The target was an aryl carrier-like protein from Actinomycetes, possibly a single domain of a larger protein.

Target sequence: MALTMQQIREDVADVLGEDPADIPDDENLADYGLDSVRLMSLVERWRREHGADITFVALAERPAIEAWSPLLGAEA

Its binding site was a mostly helical surface, and the starting design was a 79-residue minibinder.

Starting sequence: MITALDLDEFAWKLYLRAEKSGGEERRKLLKSVKAVLSVVVRMPPEEASEEELEEIYRILRKVDPEIAEEFRKFVEENR

Here is the predicted structure of the unmutated complex.
């Protein structure tokens, strides 16, 4: 089942301990406390729950929700 | 030659092991994941320099010498 934009926002917020409404799609998530272990936990979650074909390296290139959505198939 | 994706894979395997672990072992594994990935984000995607590999090894030795030895073997097997 493909991820939605809302599901991506909720998962990111959960990992960061933030309200999904407080995380802009276009902001660098490192500014909101995203570190490498938290990012890897998203990779693990999305691989496990959705079969996402993603890597840490791919997500780390531009750690922003709008950059991740095409990698996760949310806007296709 | 060792690429950023090879290091990503090494860190991924440590992360999966940490998910099945608790206590100090989990802490050491997650610290090791951070160490590897901190270098990965700064390196060119195609190859790691010998300096970068040595840096990872030195950090891992401070965290857990057994994990550092796993890294050394991984590097040798993928050289």
């Amino acid at each position: 089942m493909a991820l939605t934009m809302q599901q991506i926002r909720e998962d990111v917020a959960d990992v960061l301990g933030e309200d999904p409404a407080d995380i802009p799609d276009d902001e660098n998530l490192a500014d909101y406390g995203l570190d490498s272990v938290r990012l890897m936990s998203l990779v693990e979650r999305w691989r496990r729950e959705h079969g996402a074909d993603i890597t840490f390296v791919a997500l780390a290139e531009r750690p922003a929700i709008e950059a991740w959505s095409p990698l996760l198939g949310a806007e296709a | 030659m060792i690429t950023a994706l090879d290091l990503d894979e090494f860190a991924w395997k440590l992360y999966l092991r940490a998910e099945k672990s608790g206590g100090e072992e989990r802490r050491k594994l997650l610290k090791s994941v951070k160490a590897v990935l901190s270098v990965v984000v700064r390196m060119p995607p195609e190859e790691a320099s010998e300096e970068e590999l040595e840096e990872i090894y030195r950090i891992l030795r401070k965290v857990d010498p057994e994990i550092a030895e796993e890294f050394r073997k991984f590097v040798e097997e993928n050289r």

All structures and binding effects described here were computed, and none was measured.

The target offered a hydrophobic patch of Val37, Met40, Val43, Phe56, Val57 and Ala60, alongside the polar Ser36, Ser41 and Thr55 and the charged Glu44 and Arg47. The binder met it with Leu5, Asp8, Trp12, Tyr15 and Glu19 from helix 1, and Lys34, Leu37, Val40 and Val41 from helix 2. Each trial made substitutions in the best binder so far, called the working design, and was judged against it.

Trial 1 made A4V in helix 1, and the prediction was affinity-neutral. Both alanine and valine only grazed target Val57, so the larger side chain added little, while the binder's Leu5 lost its contacts with target Thr55 and Val57. Ala4 was kept.

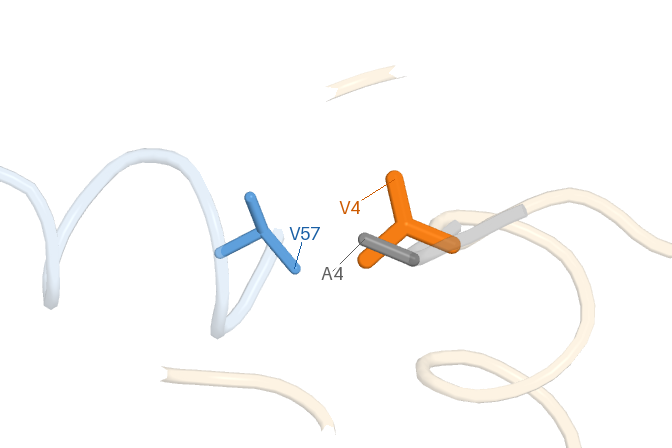
A4V is shown near target Val57, with the old side chain gray, the new one orange and target residues blue. Dashes in these pictures mark polar contacts in a single prediction; the discussion ignores those that don't recur across predictions.

For A4I+A11L+L37T in trial 2, the computed outcome was a large loss of binding against the working design. In helix 1, Ile4 rested against target Val57 and Leu11 reached target Phe56, where the alanines had made only glancing contact with the target. In helix 2, however, Thr37 kept leucine's contacts with target Ser36 and Phe56 but lost Met40. The binder's Leu5 also came away from target Thr55 and Val57, and its Tyr15 from target Glu44. The added bulk apparently did not repay the lost packing, though no single substitution could be blamed. None was kept.

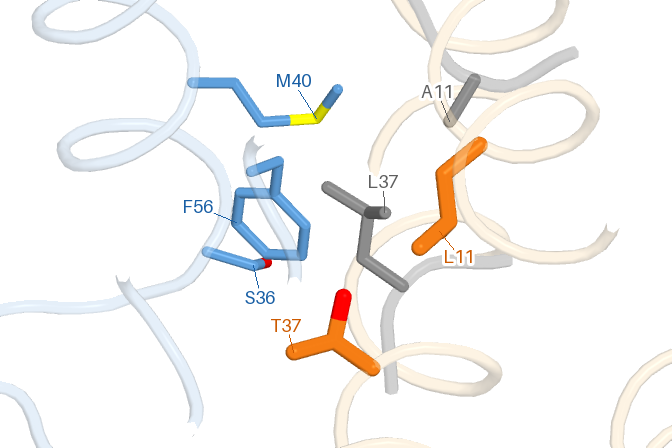
L37T and A11L are shown with target Ser36, Met40 and Phe56.

Trial 3 introduced E19L in helix 1, and the modelling indicated that the working design would be outperformed as a binder. Glu19 had held a negative charge close to target Glu44, whereas leucine packed against that residue. The gain probably came from removing repulsion and from contact with the nonpolar stem of the target's glutamate. E19L was carried forward.

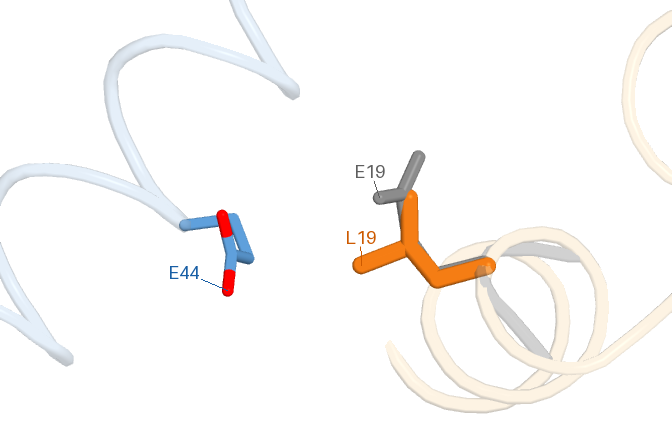
E19L is shown beside target Glu44.

The variant in trial 4, D8Y+L19F+L37Q, was expected to bind far more weakly than the working design. It could not be placed reliably on the target, so only the old contacts offered clues. Asp8 had hydrogen-bonded to the backbone of target Phe56 and Val57, Leu19 had touched target Glu44, and Leu37 had nestled against target Ser36, Met40 and Phe56. A bulky ring at position 8 or a polar amide at 37 could plausibly have disrupted these, but the effects were not separable. The set was dropped.

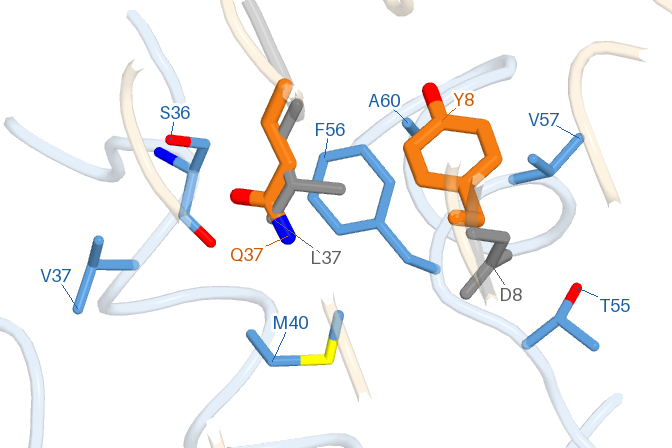
D8Y and L37Q are laid onto the earlier design's pose, near target Ser36, Met40, Phe56 and Val57.

In trial 5, L5I+W12Y+K34R seemed in the predictions to leave complex formation about the same. Ile5 retained the contacts with target Thr55 and Val57, and Tyr12 those with target Met40, Val43, Glu44 and Arg47. Lys34 had paired with target Asp35 at the start but by now touched only target Val37; arginine did both. The binder's Glu9 also gained a salt bridge to target Arg47. Such pairs may have added little because charged groups give up favorable contact with water to form them. The working design was unchanged.

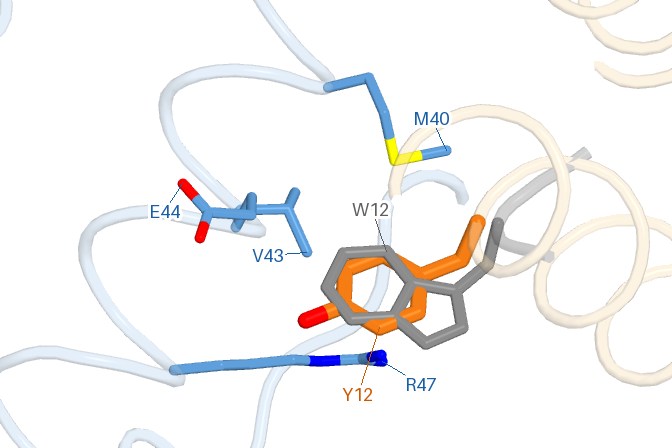
W12Y is shown with target Met40, Val43, Glu44 and Arg47.

With A11P in trial 6, the binder was predicted to bind far less avidly. Ala11 had only brushed target Met40, yet the variant had no dependable binding geometry. Proline lacks the backbone hydrogen-bond donor that a helix needs, so distortion of helix 1 was the likely cause. Alanine stayed.

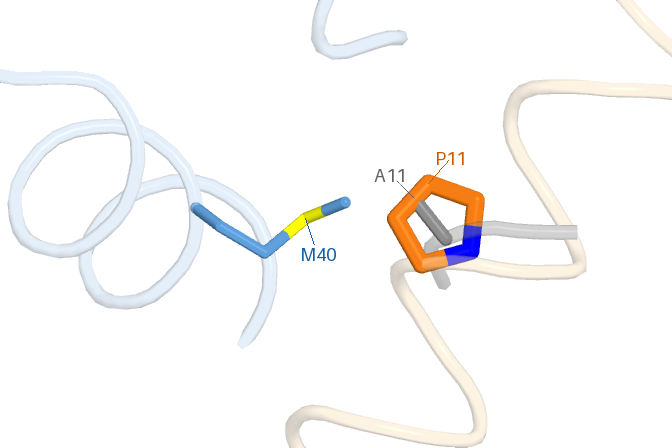
A11P is shown near target Met40.

Trial 7 combined L37E+V40T+V41A in helix 2 and was computed to be strongly affinity-reducing. Each original side chain had lain against target Phe56, and no convincing complex emerged without them. Together, a charge, a hydroxyl and a shortened side chain presumably spoiled the nonpolar surface that received the ring. None was adopted.

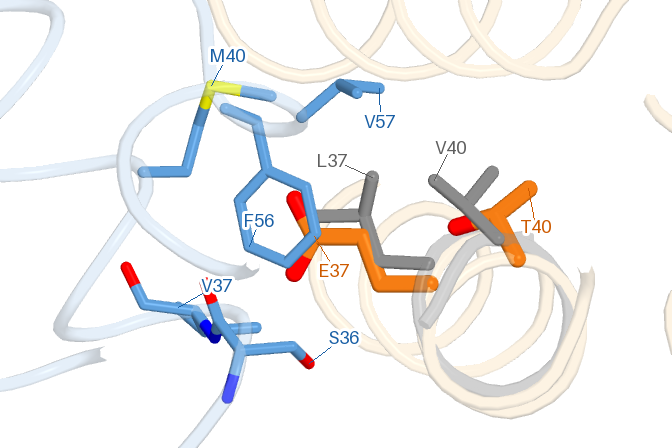
L37E and V40T are laid onto the earlier design's pose, near target Ser36, Met40, Phe56 and Val57.

The predicted outcome of trial 8, V40E, was a large loss of binding compared with the working design. Val40 had touched target Phe56, while the variant's placement was uncertain. Burying a carboxylate against a hydrophobic ring is costly, which could explain the result. Val40 was retained.

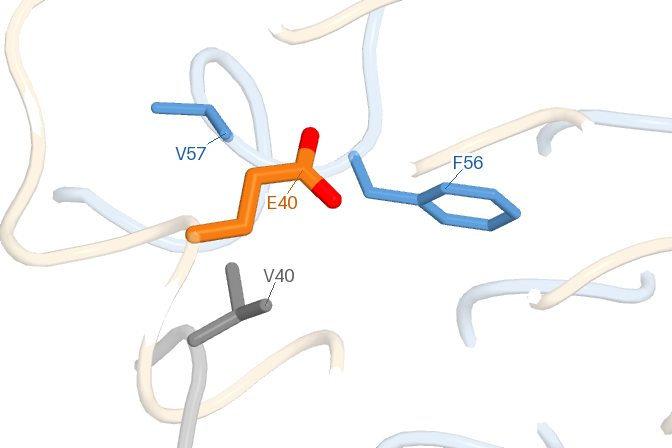
V40E is shown with target Phe56 and Val57.

Trial 9 made L37M, and the modelling indicated that the working design would remain by far the better binder. No reliable arrangement replaced leucine's fit against target Ser36, Met40 and Phe56. Methionine is hydrophobic too, but unbranched and more flexible, suggesting that this position needed a particular shape. Leucine stayed.

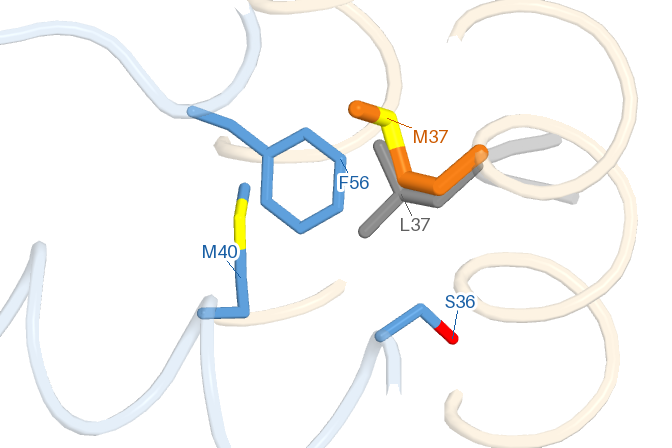
L37M is shown with target Ser36, Met40 and Phe56.

The D8E variant of trial 10 was expected to bind more tightly than the working design. Glutamate preserved aspartate's hydrogen bonds to the backbone of target Phe56 and Val57, shifted its packing from Phe56 and Val57 to Thr55 and Phe56, and added a salt bridge to target Arg47. The extra methylene apparently let one carboxylate serve both the backbone and the arginine. D8E was carried forward.

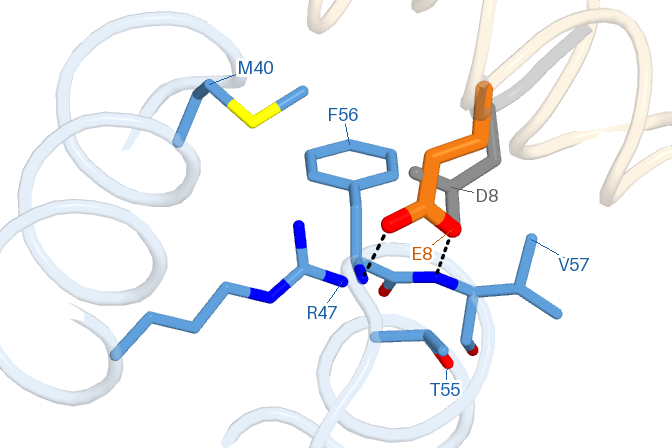
D8E is shown with target Met40, Arg47, Thr55, Phe56 and Val57.

Trial 11 tested W12Y alone, which seemed to leave modelled complex formation essentially unaffected. Tyrosine kept tryptophan's contacts with target Met40, Glu44 and Arg47 but no longer reached Val43. The smaller aromatic ring appeared sufficient for this surface without offering an advantage, and the working design kept Trp12.

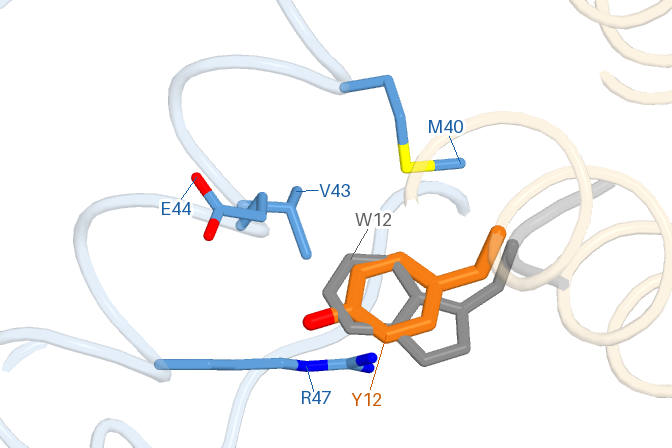
W12Y is shown against target Met40, Val43, Glu44 and Arg47.

With L5A in trial 12, the prediction was for less avid binding. Leu5 had covered target Thr55 and Val57, whereas alanine made no lasting contact. A methyl group was probably too short to span a gap that leucine and isoleucine had both bridged. Leu5 was kept.

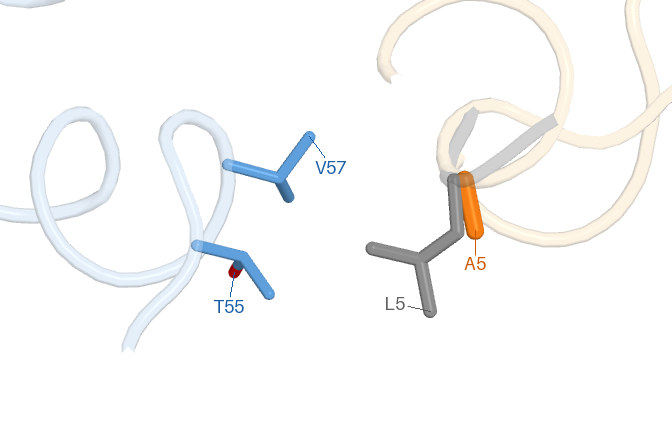
L5A is shown with target Thr55 and Val57.

Trial 13, L37I, was predicted to be sharply affinity-reducing. Leucine had fitted against target Ser36, Met40 and Phe56, but its isomer gave no trustworthy complex. Isoleucine branches closer to the backbone, so the same volume was probably distributed in a way the site could not accept. It was not adopted.

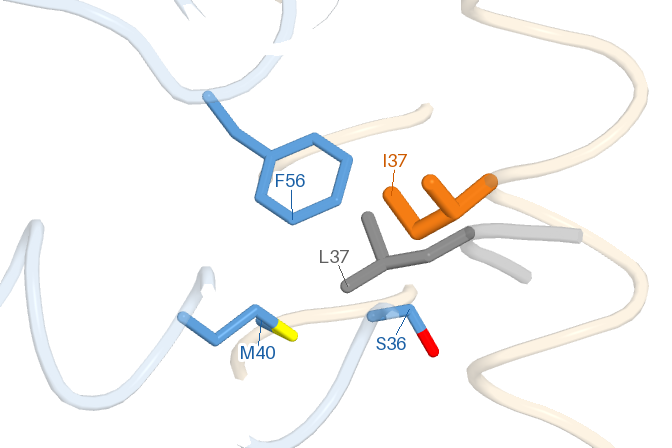
L37I is shown with target Ser36, Met40 and Phe56.

For L37F in trial 14, the computed outcome was a large loss of binding against the working design. The variant had no well-defined position on the target. A rigid ring may have crowded the space that leucine filled beside target Met40 and Phe56, consistent with the shape requirement suggested by methionine and isoleucine. Leu37 remained.

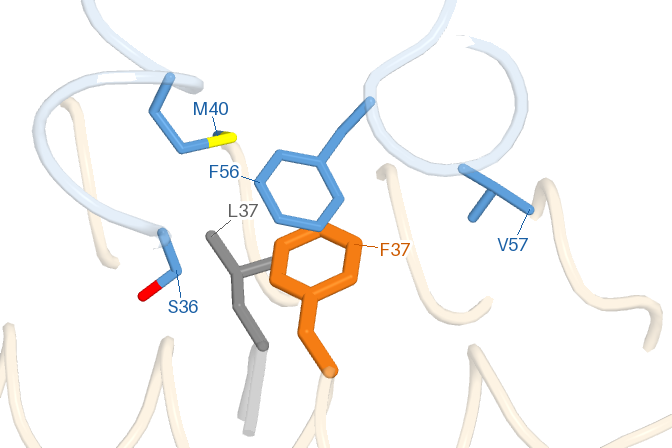
L37F is shown with target Ser36, Met40, Phe56 and Val57.

Trial 15 introduced Y15A in helix 1, and the prediction was that the working design would be much the better binder. Tyr15 had stretched across target Met40, Ser41 and Glu44, and without its ring the binder could not be placed with confidence. That broad contact was probably an anchor of the interface, and tyrosine stayed.

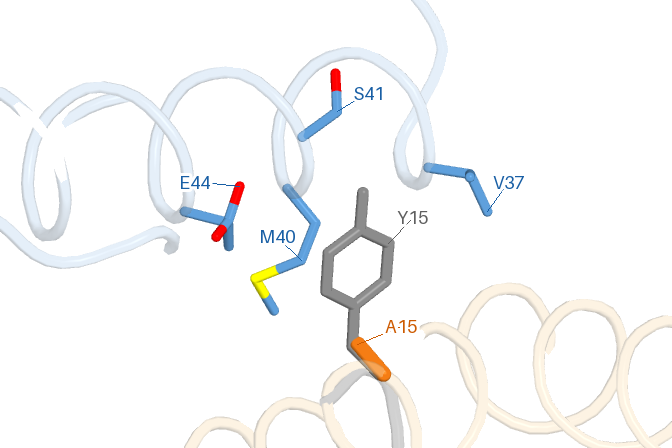
Y15A is laid onto the earlier design's pose, with target Val37, Met40, Ser41 and Glu44.

In trial 16, the W12Y+S32G+S38D variant was expected to bind more tightly than the working design. Tyr12 again touched target Met40, Glu44 and Arg47 while giving up Val43. In helix 2, neither serine had made persistent contact with the target. Gly32 made none either, but Asp38 formed a hydrogen bond to target Ser36. Since W12Y alone had been neutral, that bond was a plausible source of the gain, although S38D was never tested alone. All three substitutions were carried forward.

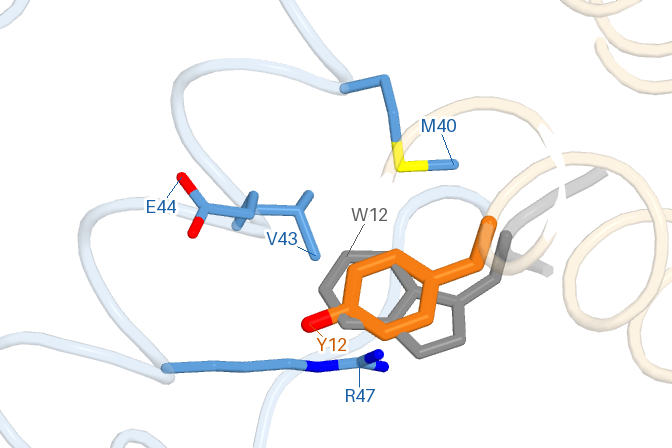
W12Y is shown among target Met40, Val43, Glu44 and Arg47.

Relative to the working design, M1S in trial 17 seemed in the predictions to favor complex formation. This position lay in the loop at the binder's amino terminus, where neither methionine nor serine steadily touched the target, so the contacts did not explain the gain. M1S was kept.

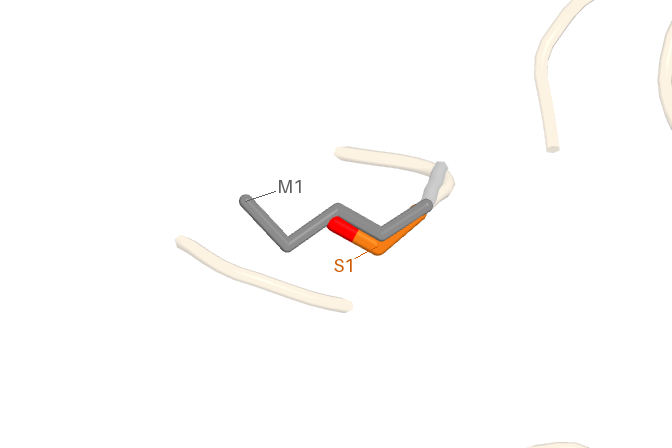
M1S is shown with no target residue close enough to be drawn.

The best design overall carried M1S+D8E+W12Y+E19L+S32G+S38D. It was predicted to bind far better than the starting design, and its interface was modelled with confidence.

Final sequence: SITALDLEEFAYKLYLRALKSGGEERRKLLKGVKAVLDVVVRMPPEEASEEELEEIYRILRKVDPEIAEEFRKFVEENR

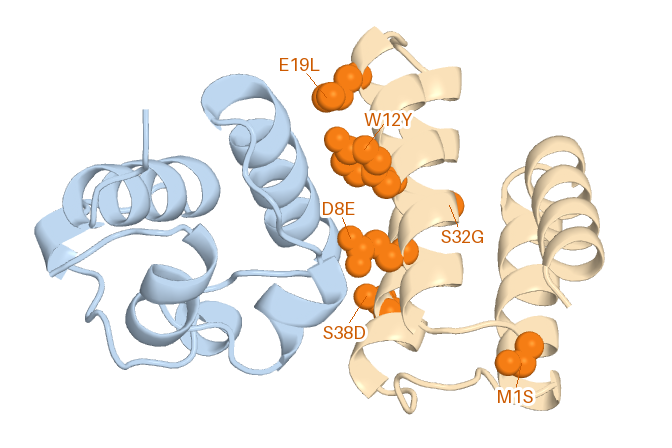
The final complex is shown with the target pale blue, the binder pale orange and the side chains that differ from the start as orange spheres.

For this target, the predictions favored a closely fitted hydrophobic center. On the binder's helix 2, that meant leucine at position 37 against target Ser36, Met40 and Phe56, with valines at 40 and 41 also meeting Phe56. On helix 1, it meant a sizeable aliphatic side chain at 5 over target Thr55 and Val57, tryptophan or tyrosine at 12, and tyrosine at 15, with both rings lying on target Met40 and Glu44.

Around that center, they favored glutamate at binder position 8, reaching both the target's backbone and its Arg47, and nonpolar leucine at 19 beside target Glu44. Aspartate at 38, bonded to target Ser36, may also have helped, though extra salt bridges did not guarantee a gain. The predictions argued against negative charge at binder positions 19 and 40, proline within helix 1, trimming positions 5 or 15 to alanine, and replacing Leu37, even with a close hydrophobic relative.